# Mutating a nanobody against an Arthrobacter YlxR family protein

The target is a YlxR family protein from Arthrobacter, or possibly one domain of it.

Target sequence: MQQRAPEAAPPQRTCIGCRRREDQAVLLRLAVEEIGGVATVVVDPVRRRPGRGAWMHHEPECVELAVKRHAFGRAFRAKVDSSAVVDQFRAHDEAATTAGPRHTNRPT

Starting nanobody, numbered sequentially along its chain: EVQLVESGGGLVQPGRSLTLSCAASGFTFPIPRMGWYRQAPGKQRELVAAIWGSIGDEADSVKGRFTISRDNAKNSIYLQMNSLRPEDTALYYCAAVSGYRYSPRYYWGQGTQVTVSS

A model of the two together, with the target as the first chain:
Amino acid sequence: MQQRAPEAAPPQRTCIGCRRREDQAVLLRLAVEEIGGVATVVVDPVRRRPGRGAWMHHEPECVELAVKRHAFGRAFRAKVDSSAVVDQFRAHDEAATTAGPRHTNRPT
Amino acid sequence: EVQLVESGGGLVQPGRSLTLSCAASGFTFPIPRMGWYRQAPGKQRELVAAIWGSIGDEADSVKGRFTISRDNAKNSIYLQMNSLRPEDTALYYCAAVSGYRYSPRYYWGQGTQVTVSS
Repeated sequence: MQQRAPEAAPPQRTCIGCRRREDQAVLLRLAVEEIGGVATVVVDPVRRRPGRGAWMHHEPECVELAVKRHAFGRAFRAKVDSSAVVDQFRAHDEAATTAGPRHTNRPT
Repeated sequence: EVQLVESGGGLVQPGRSLTLSCAASGFTFPIPRMGWYRQAPGKQRELVAAIWGSIGDEADSVKGRFTISRDNAKNSIYLQMNSLRPEDTALYYCAAVSGYRYSPRYYWGQGTQVTVSS
């Protein structure tokens, strides 16, 4: 009888990046959506998307491990485009350090 | 120690907008997951929107009308609620889940009431 909103201790999931088992409450759910005919990995923060899920820490180390290990295709048992999710995780890590070239396009 | 403080609720007419705010204090930041939940009388509490780092999404029932956002400098999350309807009437709670290396801990604010009525 689940009356509480929080995702309490069970179930456990394995991060596809670092392979550690965690309470699913601390892992971000990933799902697949067809976008323009391409099976595309998307983030599912509200866990609303149907179908097979994969789980990963929201950390650069884990996304890089998942890329290195080809973990997205393995987790979803399909060829998938994970580039958008990978870019999202990398941009989160970079946002504070790349202030951007706001002055670099002076012509003279 | 740890606090989540909601604000921005009120009584509004259908079709109007509100912005809810939740200020977090006492956390080691970043907080991996924060979210907005709501509970109407006689109904179960439901997740409305969640944000992981800077990646947010909204539940299907409010997608396109509500938008979650985050300001890390202020340790705050927001819920922009547009095109409000009577069925959005509920007590809205801010929630947070801490840390990936420890048993997850769930934190709740006291809630802010949103009433949409003509």

All structures and mutation effects here are computed predictions, untested in the laboratory.

## Aspartate in place of Glu58

Does shortening this acidic side chain in the binder's CDR2 loop matter?

Prediction: The modelled interaction stays about the same. Glu58 only grazes target Val46 and Arg48, whereas aspartate makes a backbone hydrogen bond to Arg48 in a shifted pose. The starting nanobody remains the parent sequence.

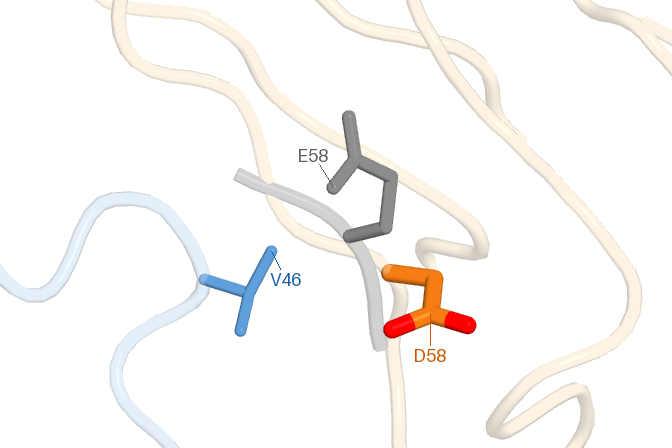
Aspartate (orange) in place of Glu58 (gray), with target Val46 (blue). The close-ups each come from a single predicted structure, whose polar contacts are dashed; the description keeps to bonds found in a majority of the models.

## Isoleucine in place of Arg101

What if this positive residue in the binder's CDR3 becomes hydrophobic?

Prediction: The mutation is expected to hurt, and no reliable pose emerges. Arg101 has no steady partner on the target in this parent sequence, so the contacts do not explain the loss.

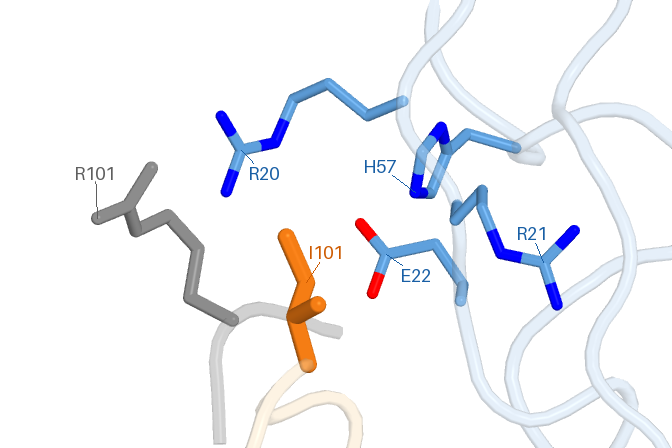
Isoleucine in place of Arg101, overlaid on the parent pose, with target Arg20, Arg21, Glu22 and His57.

## Threonine in place of Asp57

Can a neutral polar residue replace this CDR2 acid?

Prediction: The mutant is predicted to bind worse. Although near the like-charged target Asp44, binder Asp57 rests against target Pro45 and Val46 and forms a salt bridge with Arg48. Threonine cannot supply that charge, and the mutant's placement is uncertain.

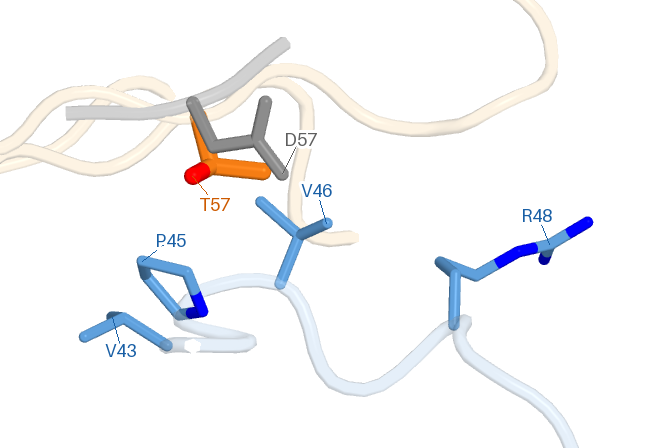
Threonine in place of Asp57, with target Val43, Pro45, Val46 and Arg48.

## Phenylalanine in place of Asp57

How does an aromatic ring fare at the same binder position?

Prediction: The modelled interaction gets weaker, with no dependable pose. A ring could suit the nonpolar target Pro45 and Val46, but pairing with Arg48 apparently matters more.

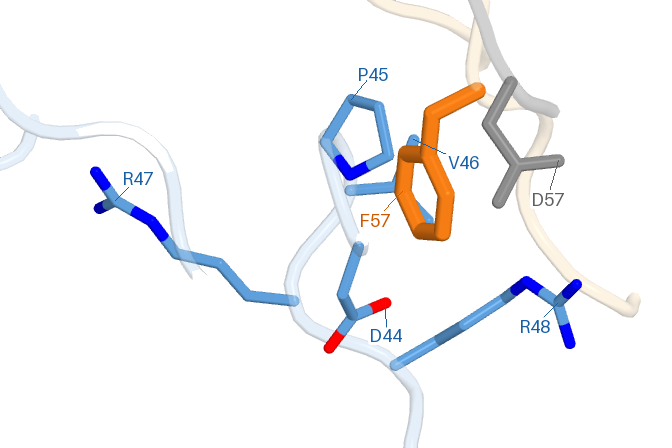
Phenylalanine in place of Asp57, overlaid on the parent pose, with target Asp44 through Arg48.

## Valine in place of Ile55

What does trimming one carbon from this CDR2 side chain do?

Prediction: It is expected to help greatly, and this mutant becomes the parent sequence. Isoleucine touches target Val43, His58 and Gln88; valine keeps only Val43. As the pose shifts, binder Pro30 reaches target Ala96, binder Pro32 meets His58, and binder Arg33 hydrogen-bonds to the Pro45 backbone, while binder Trp52 leaves Val26 and Leu27. The smaller side chain may let the neighbouring loop settle closer.

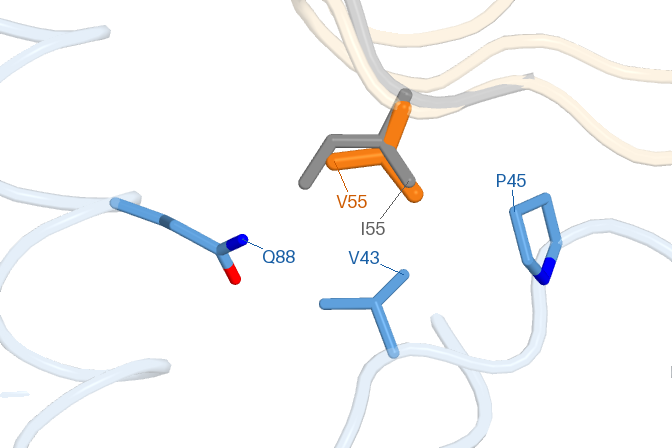
Valine in place of Ile55, the old binder overlaid on the new pose, with target Val43, Pro45 and Gln88.

## Isoleucine in place of Tyr102

Does the binder need this CDR3 ring?

Prediction: Modelled binding is essentially unchanged, and the parent sequence stays. Tyrosine leans on target Arg20, while isoleucine finds no steady partner, suggesting that this contact is dispensable.

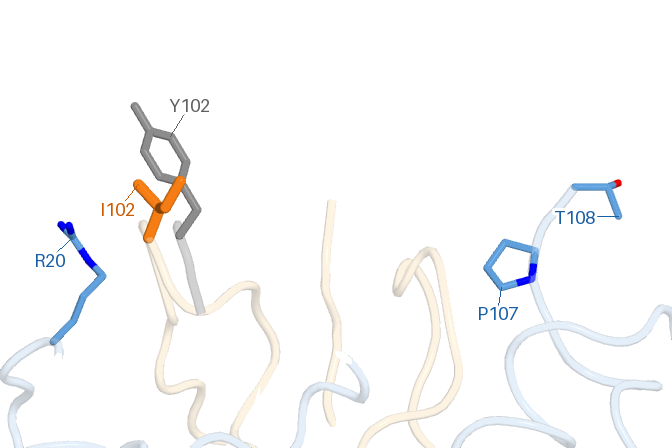
Isoleucine in place of Tyr102, with target Arg20, Pro107 and Thr108.

## Tyrosine in place of Pro30, valine in place of Pro104

What happens when two binder prolines change together?

Prediction: The pair is expected to hurt. Tyr30 trades target Ala96 for His58 and His92, hydrogen-bonding to the latter, and Val104 keeps proline's contact with target Val26. In the shifted pose, binder Arg101 loses a salt bridge to target Glu59. Neither mutation can be blamed alone.

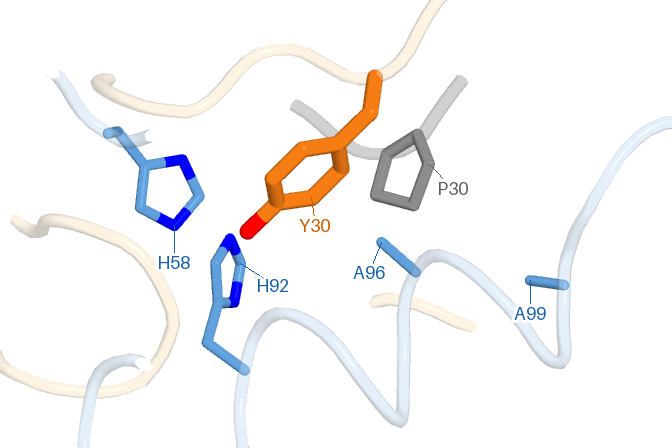
Tyrosine in place of Pro30, with target His58, His92, Ala96 and Ala99.

## Serine in place of Tyr100

How does the binder respond to a much smaller residue here?

Prediction: The modelled interaction gets stronger, and serine joins the parent sequence. Tyrosine lies against target Glu59, which serine only brushes, and binder Val97 gains contact with target His58. Removing bulk may allow CDR3 a better fit.

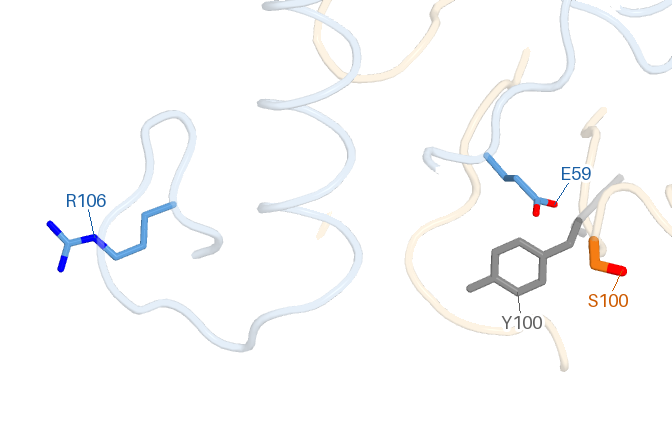
Serine in place of Tyr100, with target Glu59 and Arg106.

## Glycine in place of Asp57

What if binder position 57 has no side chain?

Prediction: This mutant is predicted to bind far worse. Glycine loses the salt bridge to target Arg48 and scarcely reaches Pro45 and Val46. The pose moves, and binder Val97 leaves target His58, suggesting that aspartate helps position the wider interface.

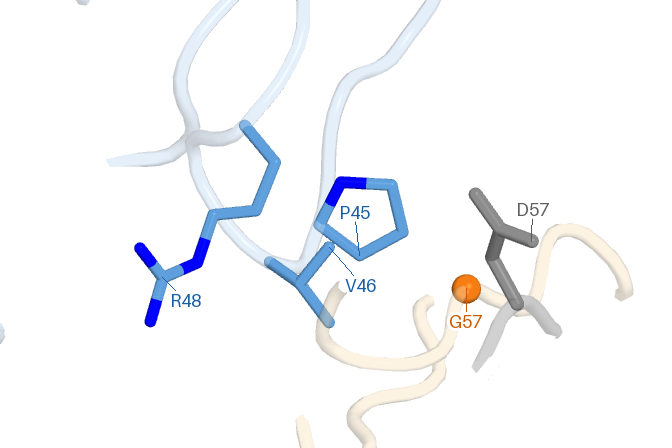
Glycine in place of Asp57, with target Pro45, Val46 and Arg48.

## Leucine in place of Pro32

Does a longer, more flexible residue suit the binder's CDR1?

Prediction: The modelled interaction gets much weaker. Proline sits against target His58, whereas leucine meets Val26. Binder Val97 also loses His58, and binder Arg101 loses its bonds to target Arg20 and Glu61. Proline's rigid ring may hold a useful loop shape.

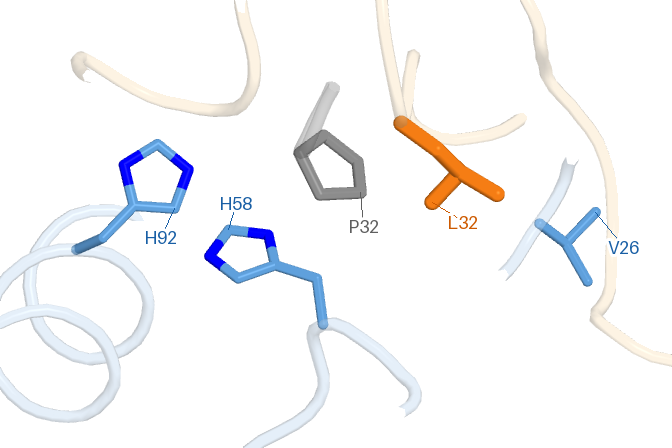
Leucine in place of Pro32, with target Val26, His58 and His92.

## Phenylalanine in place of Pro30

What does an aromatic residue at binder position 30 do alone?

Prediction: It is expected to hurt. Proline nestles against target Ala96, which phenylalanine only skims, and binder Arg101 loses contacts with target Arg20 and Cys62. As the tyrosine mutant also suggests, a compact residue may fit better.

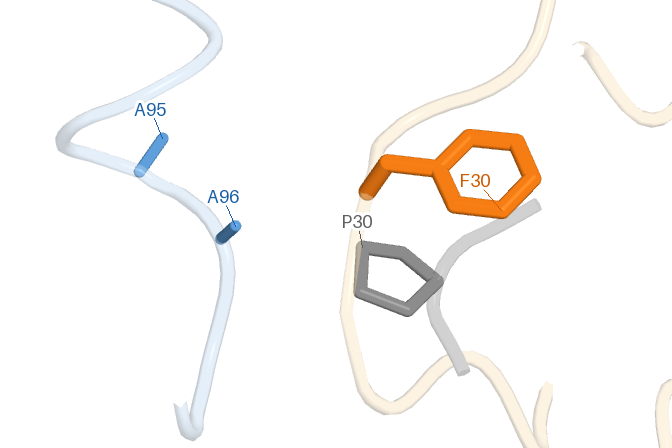
Phenylalanine in place of Pro30, with target Ala95 and Ala96.

## Methionine in place of Asp57, asparagine in place of Arg101

What follows from neutralizing both of these binder charges?

Prediction: Far worse binding is predicted, with no trustworthy pose. In this parent sequence, Arg101 forms salt bridges with target Glu59 and Glu61 and lies against Cys18, His57 and Cys62. Neutral residues can replace neither those bridges nor Asp57's bridge to target Arg48, though the two effects cannot be separated.

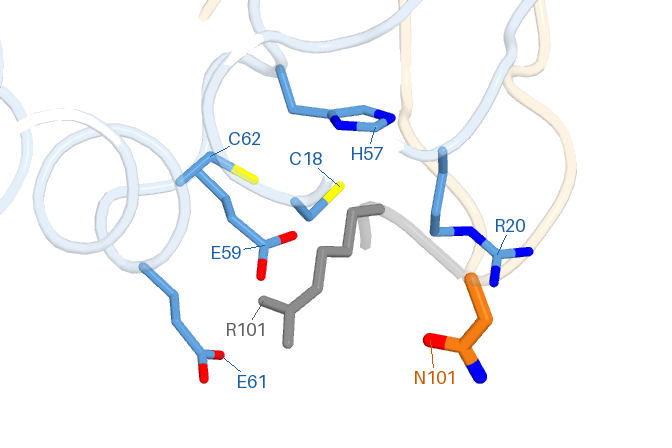
Asparagine in place of Arg101, overlaid on the parent pose, with target Cys18, Arg20, His57, Glu59, Glu61 and Cys62.

## Arginine in place of Asp57

What does reversing this binder charge do?

Prediction: The reversal is expected to hurt badly, and the binder cannot be placed reliably. A positive side chain where aspartate pairs with target Arg48 probably turns attraction into repulsion.

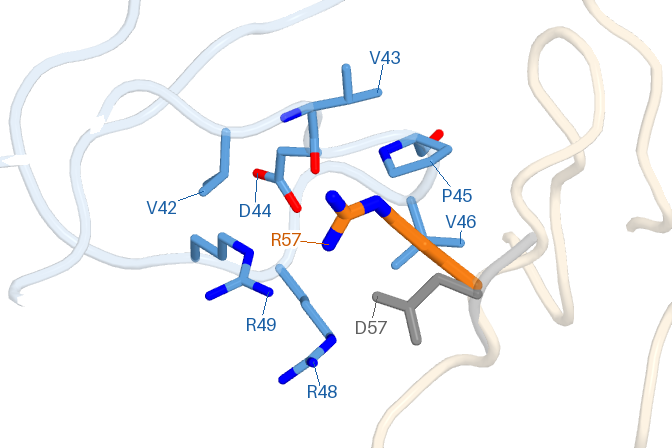
Arginine in place of Asp57, overlaid on the parent pose, with target Asp44, Pro45, Val46 and Arg48.

## Threonine in place of Trp52

Can a small polar residue replace this CDR2 ring?

Prediction: The modelled interaction gets far weaker, leaving no convincing pose. Tryptophan touches target Leu28, Val43, His58, Gln88, Phe89 and His92 and hydrogen-bonds to His58. Threonine is probably too small and polar for this partly hydrophobic patch.

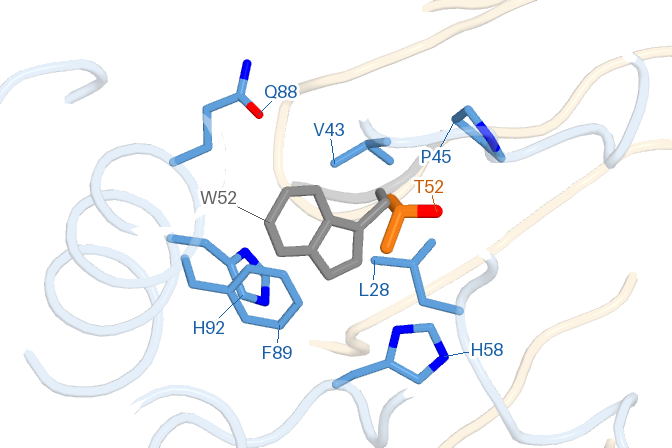
Threonine in place of Trp52, overlaid on the parent pose, with target Leu28, Val43, His58 and Phe89.

## Valine in place of Trp52

What about a small nonpolar residue at that binder position?

Prediction: The mutant is predicted to bind worse. Valine keeps target Leu28, Val43 and His58, adding Pro45 and a backbone hydrogen bond to Gln88, but misses Phe89 and His92. Nonpolar character seems to compensate only partly for lost size.

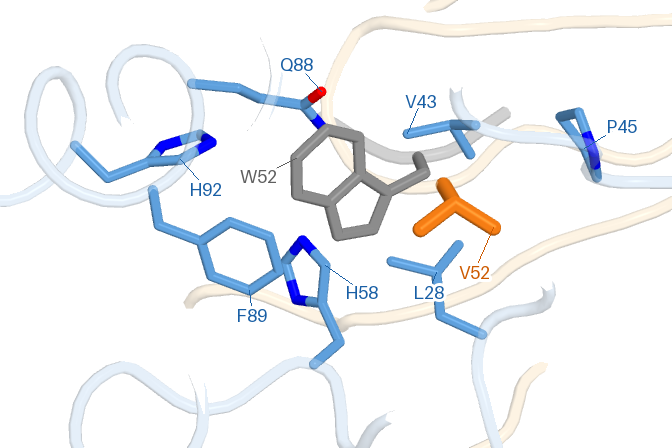
Valine in place of Trp52, with target Leu28, Val43, Pro45, His58, Gln88, Phe89 and His92.

## Histidine in place of Pro32

How does a polar ring fare at this CDR1 position?

Prediction: It is expected to hurt greatly. Proline rests on target His58, while the mutant has no well-defined pose. As with leucine, added bulk or lost rigidity may be responsible.

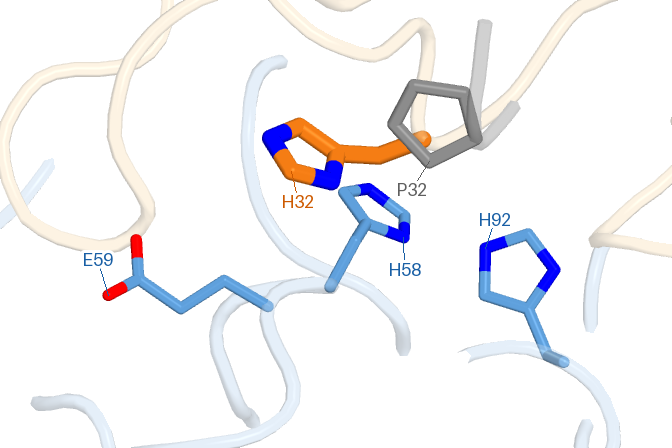
Histidine in place of Pro32, overlaid on the parent pose, with target His58, Glu59 and His92.

## Leucine in place of Tyr106

What if this CDR3 aromatic becomes aliphatic?

Prediction: The mutant is predicted to bind better and becomes the parent sequence. Tyrosine presses against target Ala25; leucine only grazes Ala25 and Val26. Binder Pro104 gains target His57, perhaps because the loop has more room.

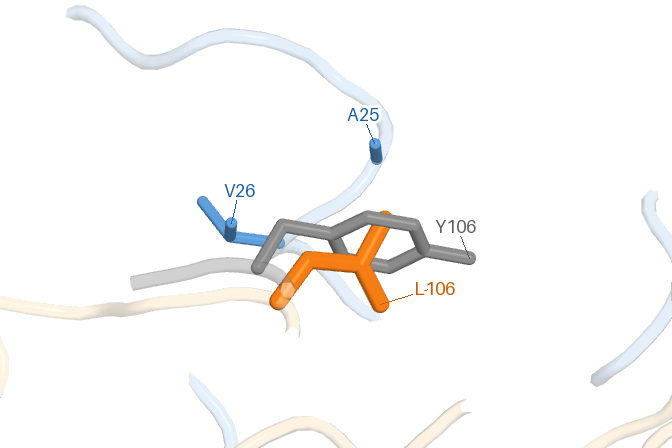
Leucine in place of Tyr106, with target Ala25 and Val26.

## Phenylalanine in place of both Arg33 and Trp52

How does the binder fare with these two phenylalanines?

Prediction: Together they are expected to help, and both are kept. Phe33 retains target His58, exchanges arginine's hydrogen bond to the Pro45 backbone for nonpolar contact, and removes a positive charge near target Arg47. Phe52 keeps target Leu28, Val43, His58 and Phe89 but loses Gln88. Reduced repulsion may contribute, though neither mutation is tested alone.

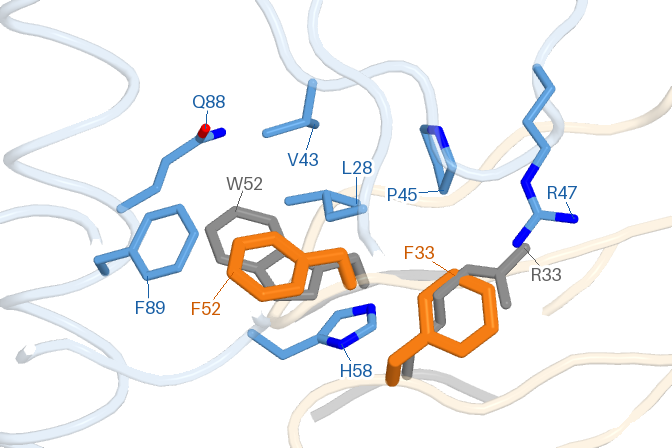
Phenylalanine in place of Arg33 and Trp52, with target Leu28, Val43, Pro45, Arg47, His58 and Phe89.

## What does this target want from a binder?

The best design, predicted to bind far better than the start, carries Phe33, Phe52, Val55, Ser100 and Leu106.

Final sequence: EVQLVESGGGLVQPGRSLTLSCAASGFTFPIPFMGWYRQAPGKQRELVAAIFGSVGDEADSVKGRFTISRDNAKNSIYLQMNSLRPEDTALYYCAAVSGSRYSPRLYWGQGTQVTVSS

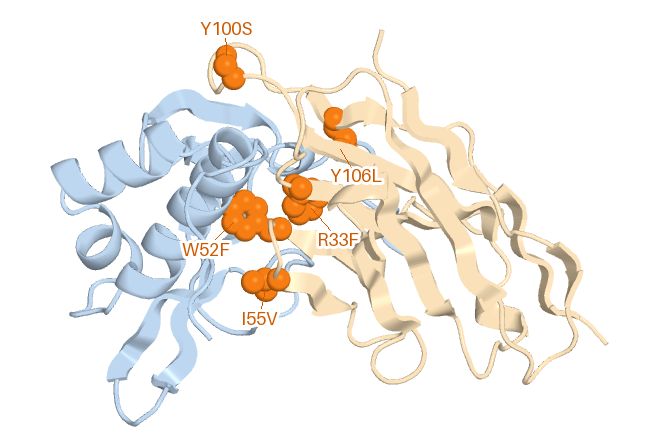
The final complex, target pale blue and binder pale orange, with mutated side chains as orange spheres.

The predictions favor a nonpolar core flanked by charge pairs. An aromatic residue at binder position 52 covers target Leu28, Val43, His58 and Phe89, while binder Pro32, Phe33 and Val97 also gather around His58. Binder Asp57 and Asp60 pair with target Arg48, and binder Arg101 pairs with target Glu59 and Glu61.

They also favor smaller side chains than the original ones at binder positions 55, 100 and 106. They argue against removing the charge of Asp57 or Arg101, putting a small residue at position 52, or replacing Pro30 or Pro32 with something bulkier.